Mutating an antibody Fv against an anti-sigma factor

The binder covers a mostly helical surface of an anti-sigma factor, where a hydrophobic patch lies beside glutamates, a lysine and a pair of prolines.

Target: MPHQPDTLELTPDANAVTAATQWLEGIAEREDWPPKVTFGLTLSLDEALTNIVSYAFKTPPSNGAAPSVTIACRRDGQRILLDVADNGVPYDPTVAELPDLAASLDDADIGGHGTRLMRHYLQDLAYARDGDWNRLTMIVQT

Starting Fv: VH: QVQLVQSGAEVKKPGASVKVSCKAFGYNFTIYGIHWVRQAPGQGLEWVGWINPNSGKTNYAQKFQGRVTMTRDTSISTAYMELSRLRSDDTAVYYCARLDWAFATFGIWGQGTMVTVSS VL: DIQMTQSPSSVSASVGDRVTIACRASESKDYLHNWYQQRPGKAPQLLIYAEEFLYSGVPSRFSGSGSGTDFTLTINSLQPEDFATYYCQQLGNHSSTFGGGTKLEIK

All structures and changes in binding are computed, not measured. H: and L: mark the binder's heavy and light chains; unprefixed residues are the target's. Numbering runs sequentially along each chain. Each mutant is built from and compared with the parent, the best design so far.

1. Problem: L:L32 in CDR-L1 rests on P35, K36, F39 and Y121. True or false: L:L32I weakens predicted binding. Solution: False, it strengthens it, and this mutant becomes the parent. Isoleucine keeps all but Y121. The pose shifts, and L:N93 gains a hydrogen bond to the W33 backbone while L:H94 loses one to D32. Beta branching may seat the loop better.

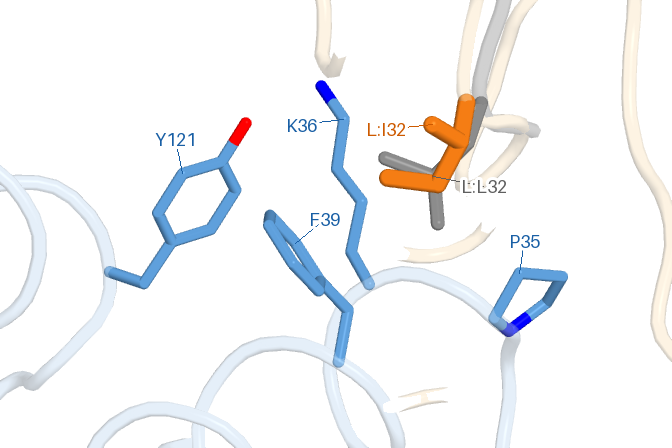
L:L32I beside P35, K36, F39 and Y121, with the old side chain gray, the new orange and target residues blue. The close-ups each come from a single predicted structure, whose polar contacts are dashed; the text goes by what most predictions agree on, which may be fewer bonds.

2. Problem: H:W101 in CDR-H3 spans E25, P35, T38, F39 and T42. Any predicted binding penalty from H:W101L? Solution: Yes, a large one. Leucine keeps only T42, and probably cannot cover the patch as the broad indole does.

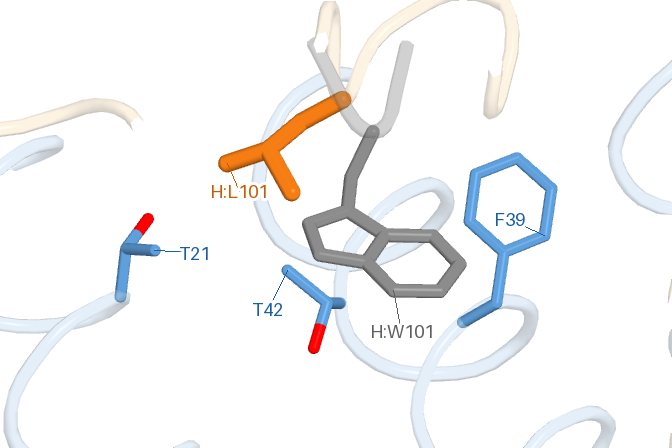
H:W101L near T21, F39 and T42, with the parent overlaid on the mutant's pose.

3. Problem: H:L99 in CDR-H3 makes no consistent target contact. Is H:L99Y predicted to hold on as well? Solution: No, far less well. No reliable pose emerges; the larger ring might disturb the loop.

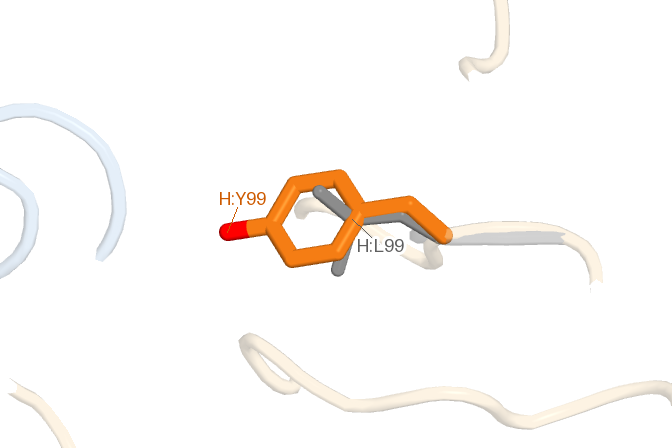
H:L99Y overlaid on the parent's pose.

4. Problem: In CDR-H3, H:W101 covers the F39 patch, H:F103 contacts A103, L105 and H113, and H:T105 grazes L105. Does the H:W101L, H:F103K, H:T105Y mutant retain less predicted affinity? Solution: Yes, far less. In a shifted pose, lysine meets I110 and forms a salt bridge with D109, but leucine only brushes E25 and tyrosine finds no lasting partner. The bridge apparently cannot offset the lost packing.

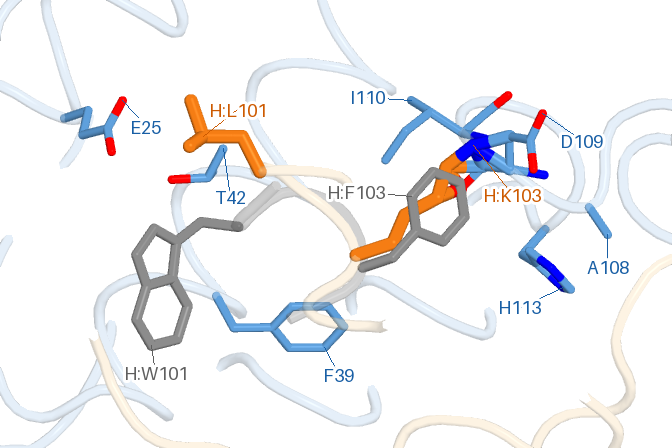
H:W101L and H:F103K near E25, F39, D109 and I110.

5. Problem: H:Y27 in CDR-H1 has no stable target contact. Is predicted binding gained or reduced with H:Y27S? Solution: Neither; it is about the same, and the parent stays. Serine does not engage the target either, which likely explains the tie.

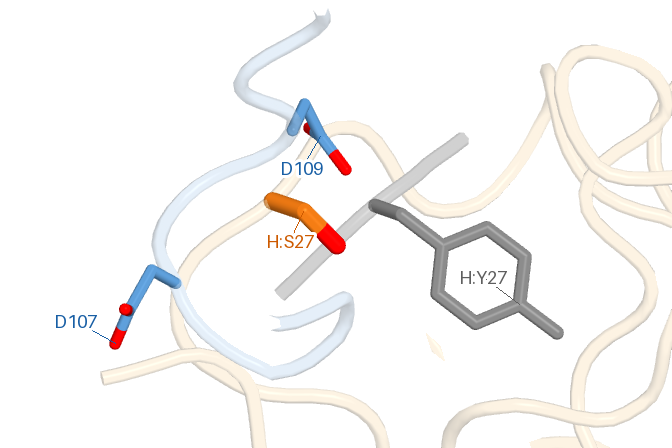
H:Y27S with D107 and D109.

6. Problem: H:F103 contacts A103, L105 and H113. L:D30 in CDR-L1 meets P34 and bonds backbone to backbone with K36, while L:H94 in CDR-L3 hydrogen-bonds to E29. Up, down or flat: how do H:F103K, L:D30G and L:H94K together move predicted binding? Solution: Down. The pose shifts and glycine keeps the K36 bond, but H:K103 only skims F39 and L:K94 only skims E29. L:N93 also loses W33 and P35, so several losses may add up.

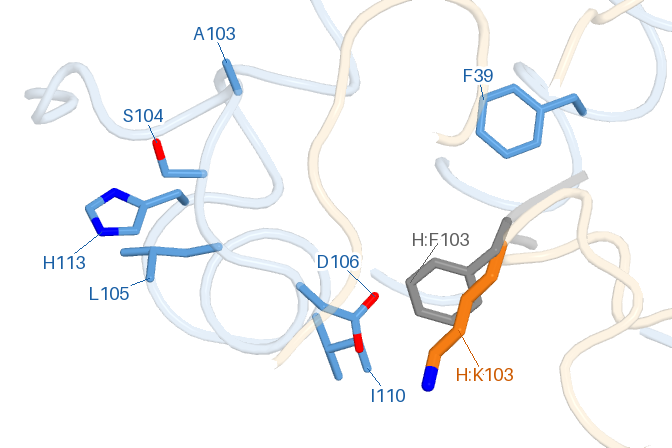
H:F103K near F39, A103, L105 and H113.

7. Problem: H:F103K and L:D30G alter the same sites, by H113 and P34, with L:H94 intact. True or false: the pair weakens predicted binding. Solution: True, greatly. Both new residues make only glancing contacts, and the K36 backbone bond disappears. H:W101 gains a hydrogen bond to E25 but leaves P35 and F39, probably a poor trade.

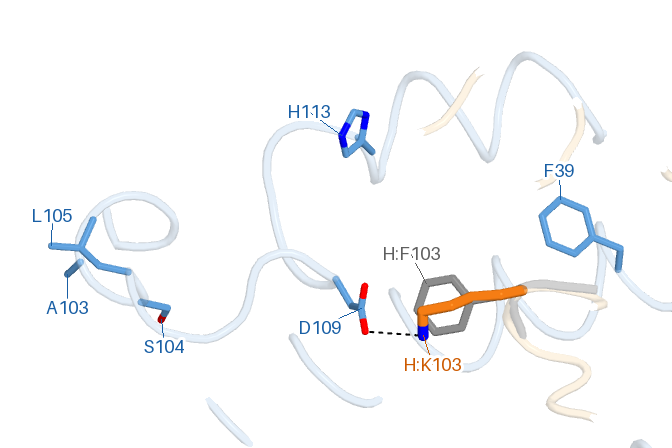
H:F103K near F39, L105, D109 and H113.

8. Problem: Any predicted binding penalty from combining H:W101L, H:F103K and L:D30G, which replace residues lying on F39, H113 and P34 respectively? Solution: Yes, a penalty. Leucine keeps only E25, lysine grazes F39, and glycine brushes P35 and K36. Thinner packing is the likely cause.

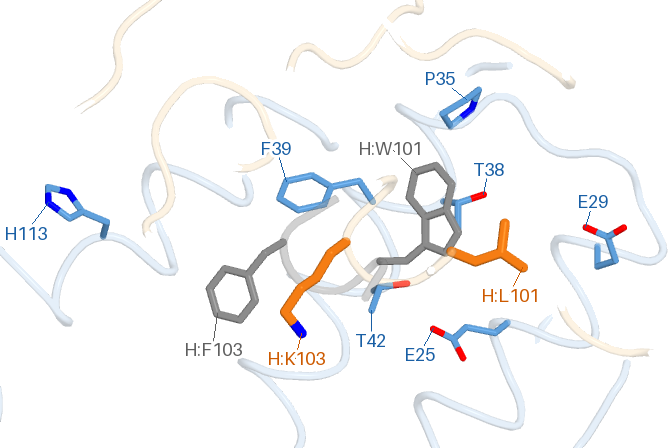
H:W101L and H:F103K near E25, P35, F39 and H113.

9. Problem: L:I32 sits against P35, K36 and F39. Is L:I32E predicted to hold on as well? Solution: No, less well. Glutamate hydrogen-bonds to Y121 but gives up P35. As the pose shifts, H:W101 also leaves P35, and L:Y49 and L:A50 leave F39. This spot seems to prefer a nonpolar side chain, even with K36 nearby.

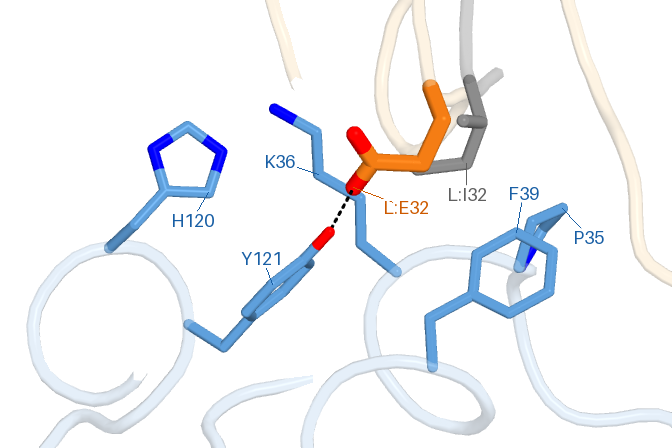
L:I32E beside P35, K36, F39, H120 and Y121.

10. Problem: In CDR-H1, H:I31 rests on Q22 and H:Y32 grazes Q22 and E25, while H:W101 in CDR-H3 covers the F39 patch. Does the H:I31D, H:Y32H, H:W101L mutant retain less predicted affinity? Solution: Yes, less. The pose moves, leucine keeps just E25 and T38, and H:N52 loses its hydrogen bond to E29. Aspartate and histidine merely skim the helix carrying E25 and E29. Lost packing and charge repulsion may both contribute.

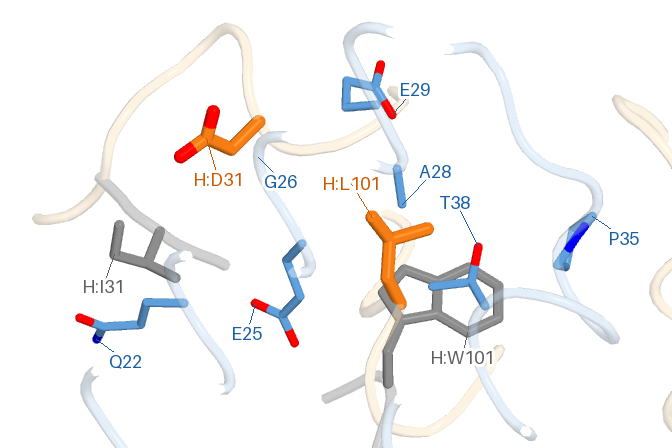
H:W101L and H:I31D near Q22, E25, E29 and T38.

11. Problem: H:I31 meets Q22, and H:W101 reaches from E25 to T42. Is predicted binding gained or reduced with H:I31D plus H:W101F? Solution: Sharply reduced. There is no dependable pose to explain why. Phenylalanine may be an inadequate substitute, but its effect cannot be separated from the aspartate's.

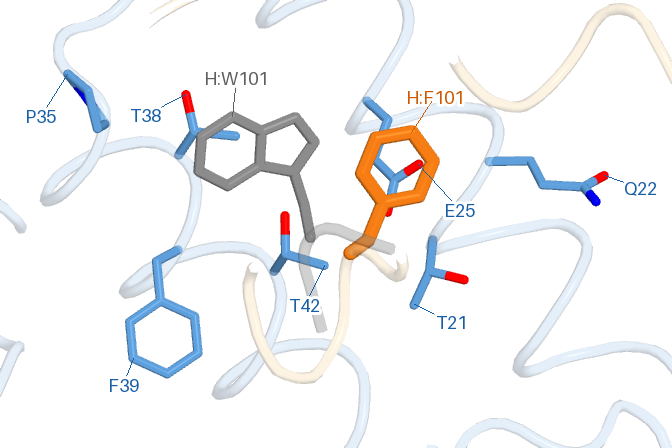
H:W101F overlaid on the parent's pose, near E25, P35, T38, F39 and T42.

12. Problem: H:A104 in CDR-H3 lies against F39. Up, down or flat: how does H:A104Y affect predicted binding? Solution: Far down. The complex has no reliable pose, perhaps because a space that fits a methyl group cannot take a ring.

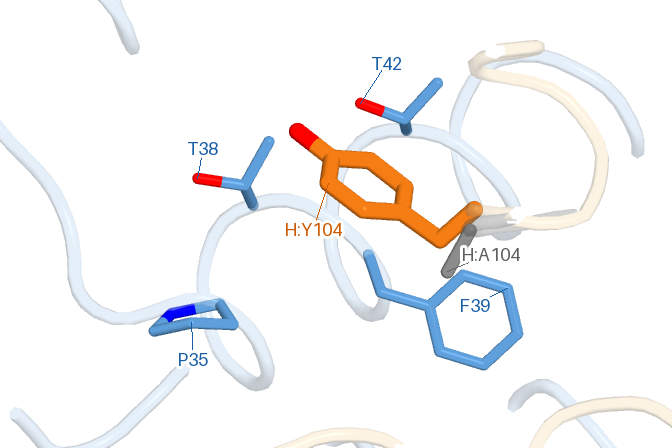
H:A104Y overlaid on the parent's pose, near P35, T38, F39 and T42.

13. Problem: H:Y32 grazes Q22 and E25, H:F103 contacts A103, L105 and H113, and H:T105 brushes L105. True or false: H:Y32L, H:F103K and H:T105Y together weaken predicted binding. Solution: False, they strengthen it, and all three enter the parent. Lysine only skims F39, and the other two make no consistent contact. Elsewhere, H:A102 gains T42 and D46, and L:Y31 gains P35, while L:Y49 and L:A50 leave F39. The benefit may be indirect, and no single mutation can claim it.

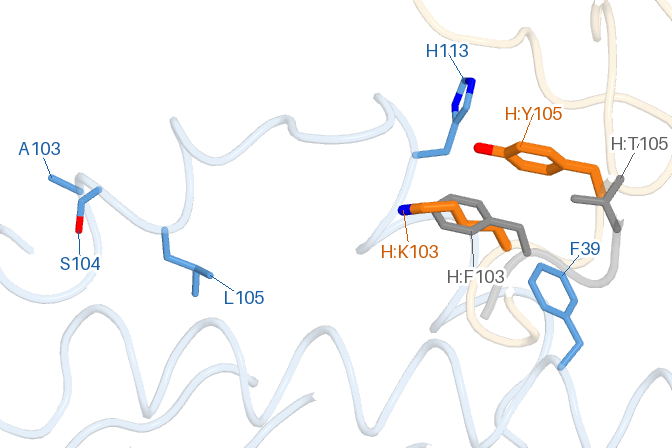
H:F103K and H:T105Y near F39, A103, L105 and H113.

14. Problem: H:N54 in CDR-H2 brushes Q22, and L:D30 meets P34 and the K36 backbone. Any predicted binding penalty from H:N54K plus L:D30G? Solution: None to speak of, and no bonus, so the parent stays. Lysine likewise brushes Q22. Glycine loses P34 but keeps the backbone bond, which may matter more.

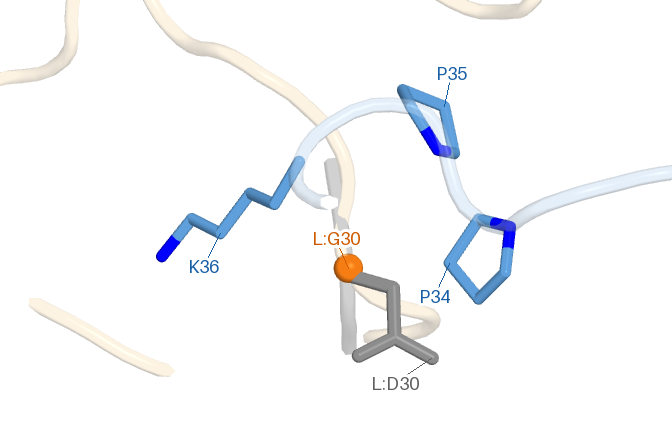
L:D30G beside P34, P35 and K36.

15. Problem: H:W101 still covers the F39 patch, and L:D30 still meets P34 and K36. Is the H:W101L, L:D30G mutant predicted to hold on as well? Solution: No, far less well. Leucine keeps only E25, the K36 backbone bond goes, and H:I31 leaves Q22. This parent seems to depend on tryptophan too, though glycine may share the blame.

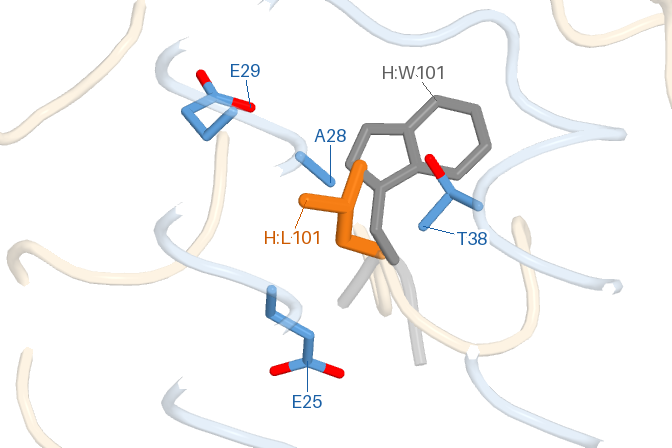
H:W101L near E25, A28, E29 and T38, with the parent overlaid on the mutant's pose.

16. Problem: L:Y31 in CDR-L1 rests on P35, and L:H94 on E29. Does the L:Y31P, L:H94K mutant retain less predicted affinity? Solution: No, it has more, and becomes the parent. The proline's backbone hydrogen-bonds to K36, and lysine lies against E29. H:W50 gains E29, L:K29 gains P34, and the H:W101 backbone bonds to E25, though light-chain contacts with H113 fade. Proline may stiffen its loop and lysine may suit the acidic E29, but neither is tested alone.

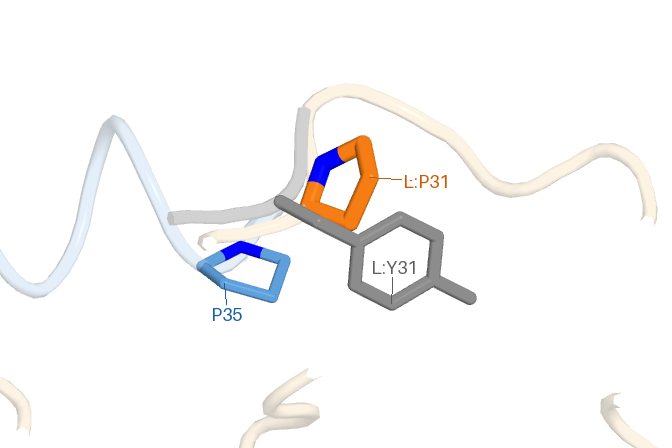
L:Y31P beside P35.

17. Problem: H:D100 in CDR-H3 sits near the like charge of E25, while H:W101 bonds to E25 and covers the F39 patch. Is predicted binding gained or reduced with H:D100K plus H:W101I? Solution: Greatly reduced. The pose shifts, lysine finds no stable partner, and isoleucine meets only T21. Losing the indole plausibly dominates, leaving the value of the charge reversal unknown.

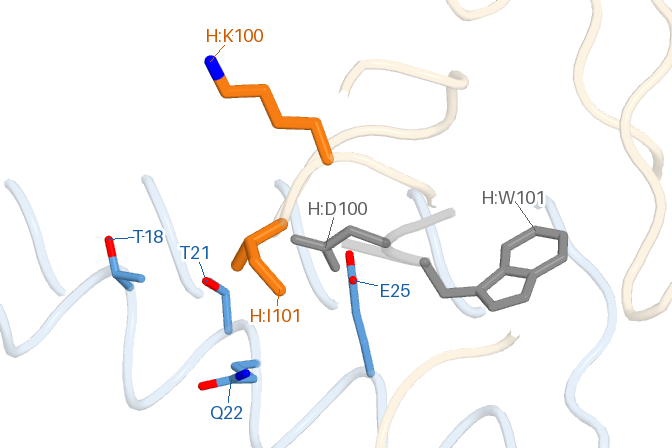
H:W101I and H:D100K near T18, T21, Q22 and E25, with the parent overlaid on the mutant's pose.

The best design is mutant 16, predicted to bind far better than the start. It carries L:L32I, H:Y32L, H:F103K, H:T105Y, L:Y31P and L:H94K.

Final Fv: VH: QVQLVQSGAEVKKPGASVKVSCKAFGYNFTILGIHWVRQAPGQGLEWVGWINPNSGKTNYAQKFQGRVTMTRDTSISTAYMELSRLRSDDTAVYYCARLDWAKAYFGIWGQGTMVTVSS VL: DIQMTQSPSSVSASVGDRVTIACRASESKDPIHNWYQQRPGKAPQLLIYAEEFLYSGVPSRFSGSGSGTDFTLTINSLQPEDFATYYCQQLGNKSSTFGGGTKLEIK

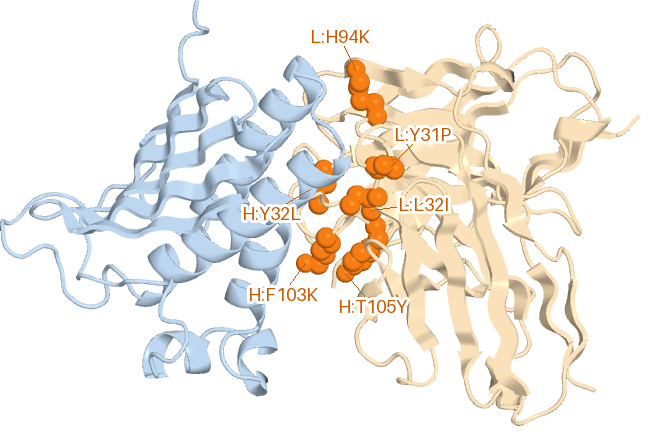
The final complex, with the target pale blue, the binder pale orange and mutated side chains as orange spheres.

The predictions favor a hydrophobic center around P35 and F39: a broad tryptophan at H:101, a small alanine at H:104 and a nonpolar, branched isoleucine at L:32. Around it, the favored design holds K36 through the backbones of L:D30 and L:P31 and a salt bridge from L:E51. It meets E29 with H:W50, H:N52 and L:K94, and lays the aromatic L:F53 on L117, H120 and Y121.

H:L32, H:K103 and H:Y105 are favored as a set, as are L:P31 and L:K94; both lysines also appear in mutants that fare worse. The predictions argue against tyrosine at H:99 or H:104, glutamate at L:32, and above all replacing H:W101, since every mutant lacking it falls behind its parent.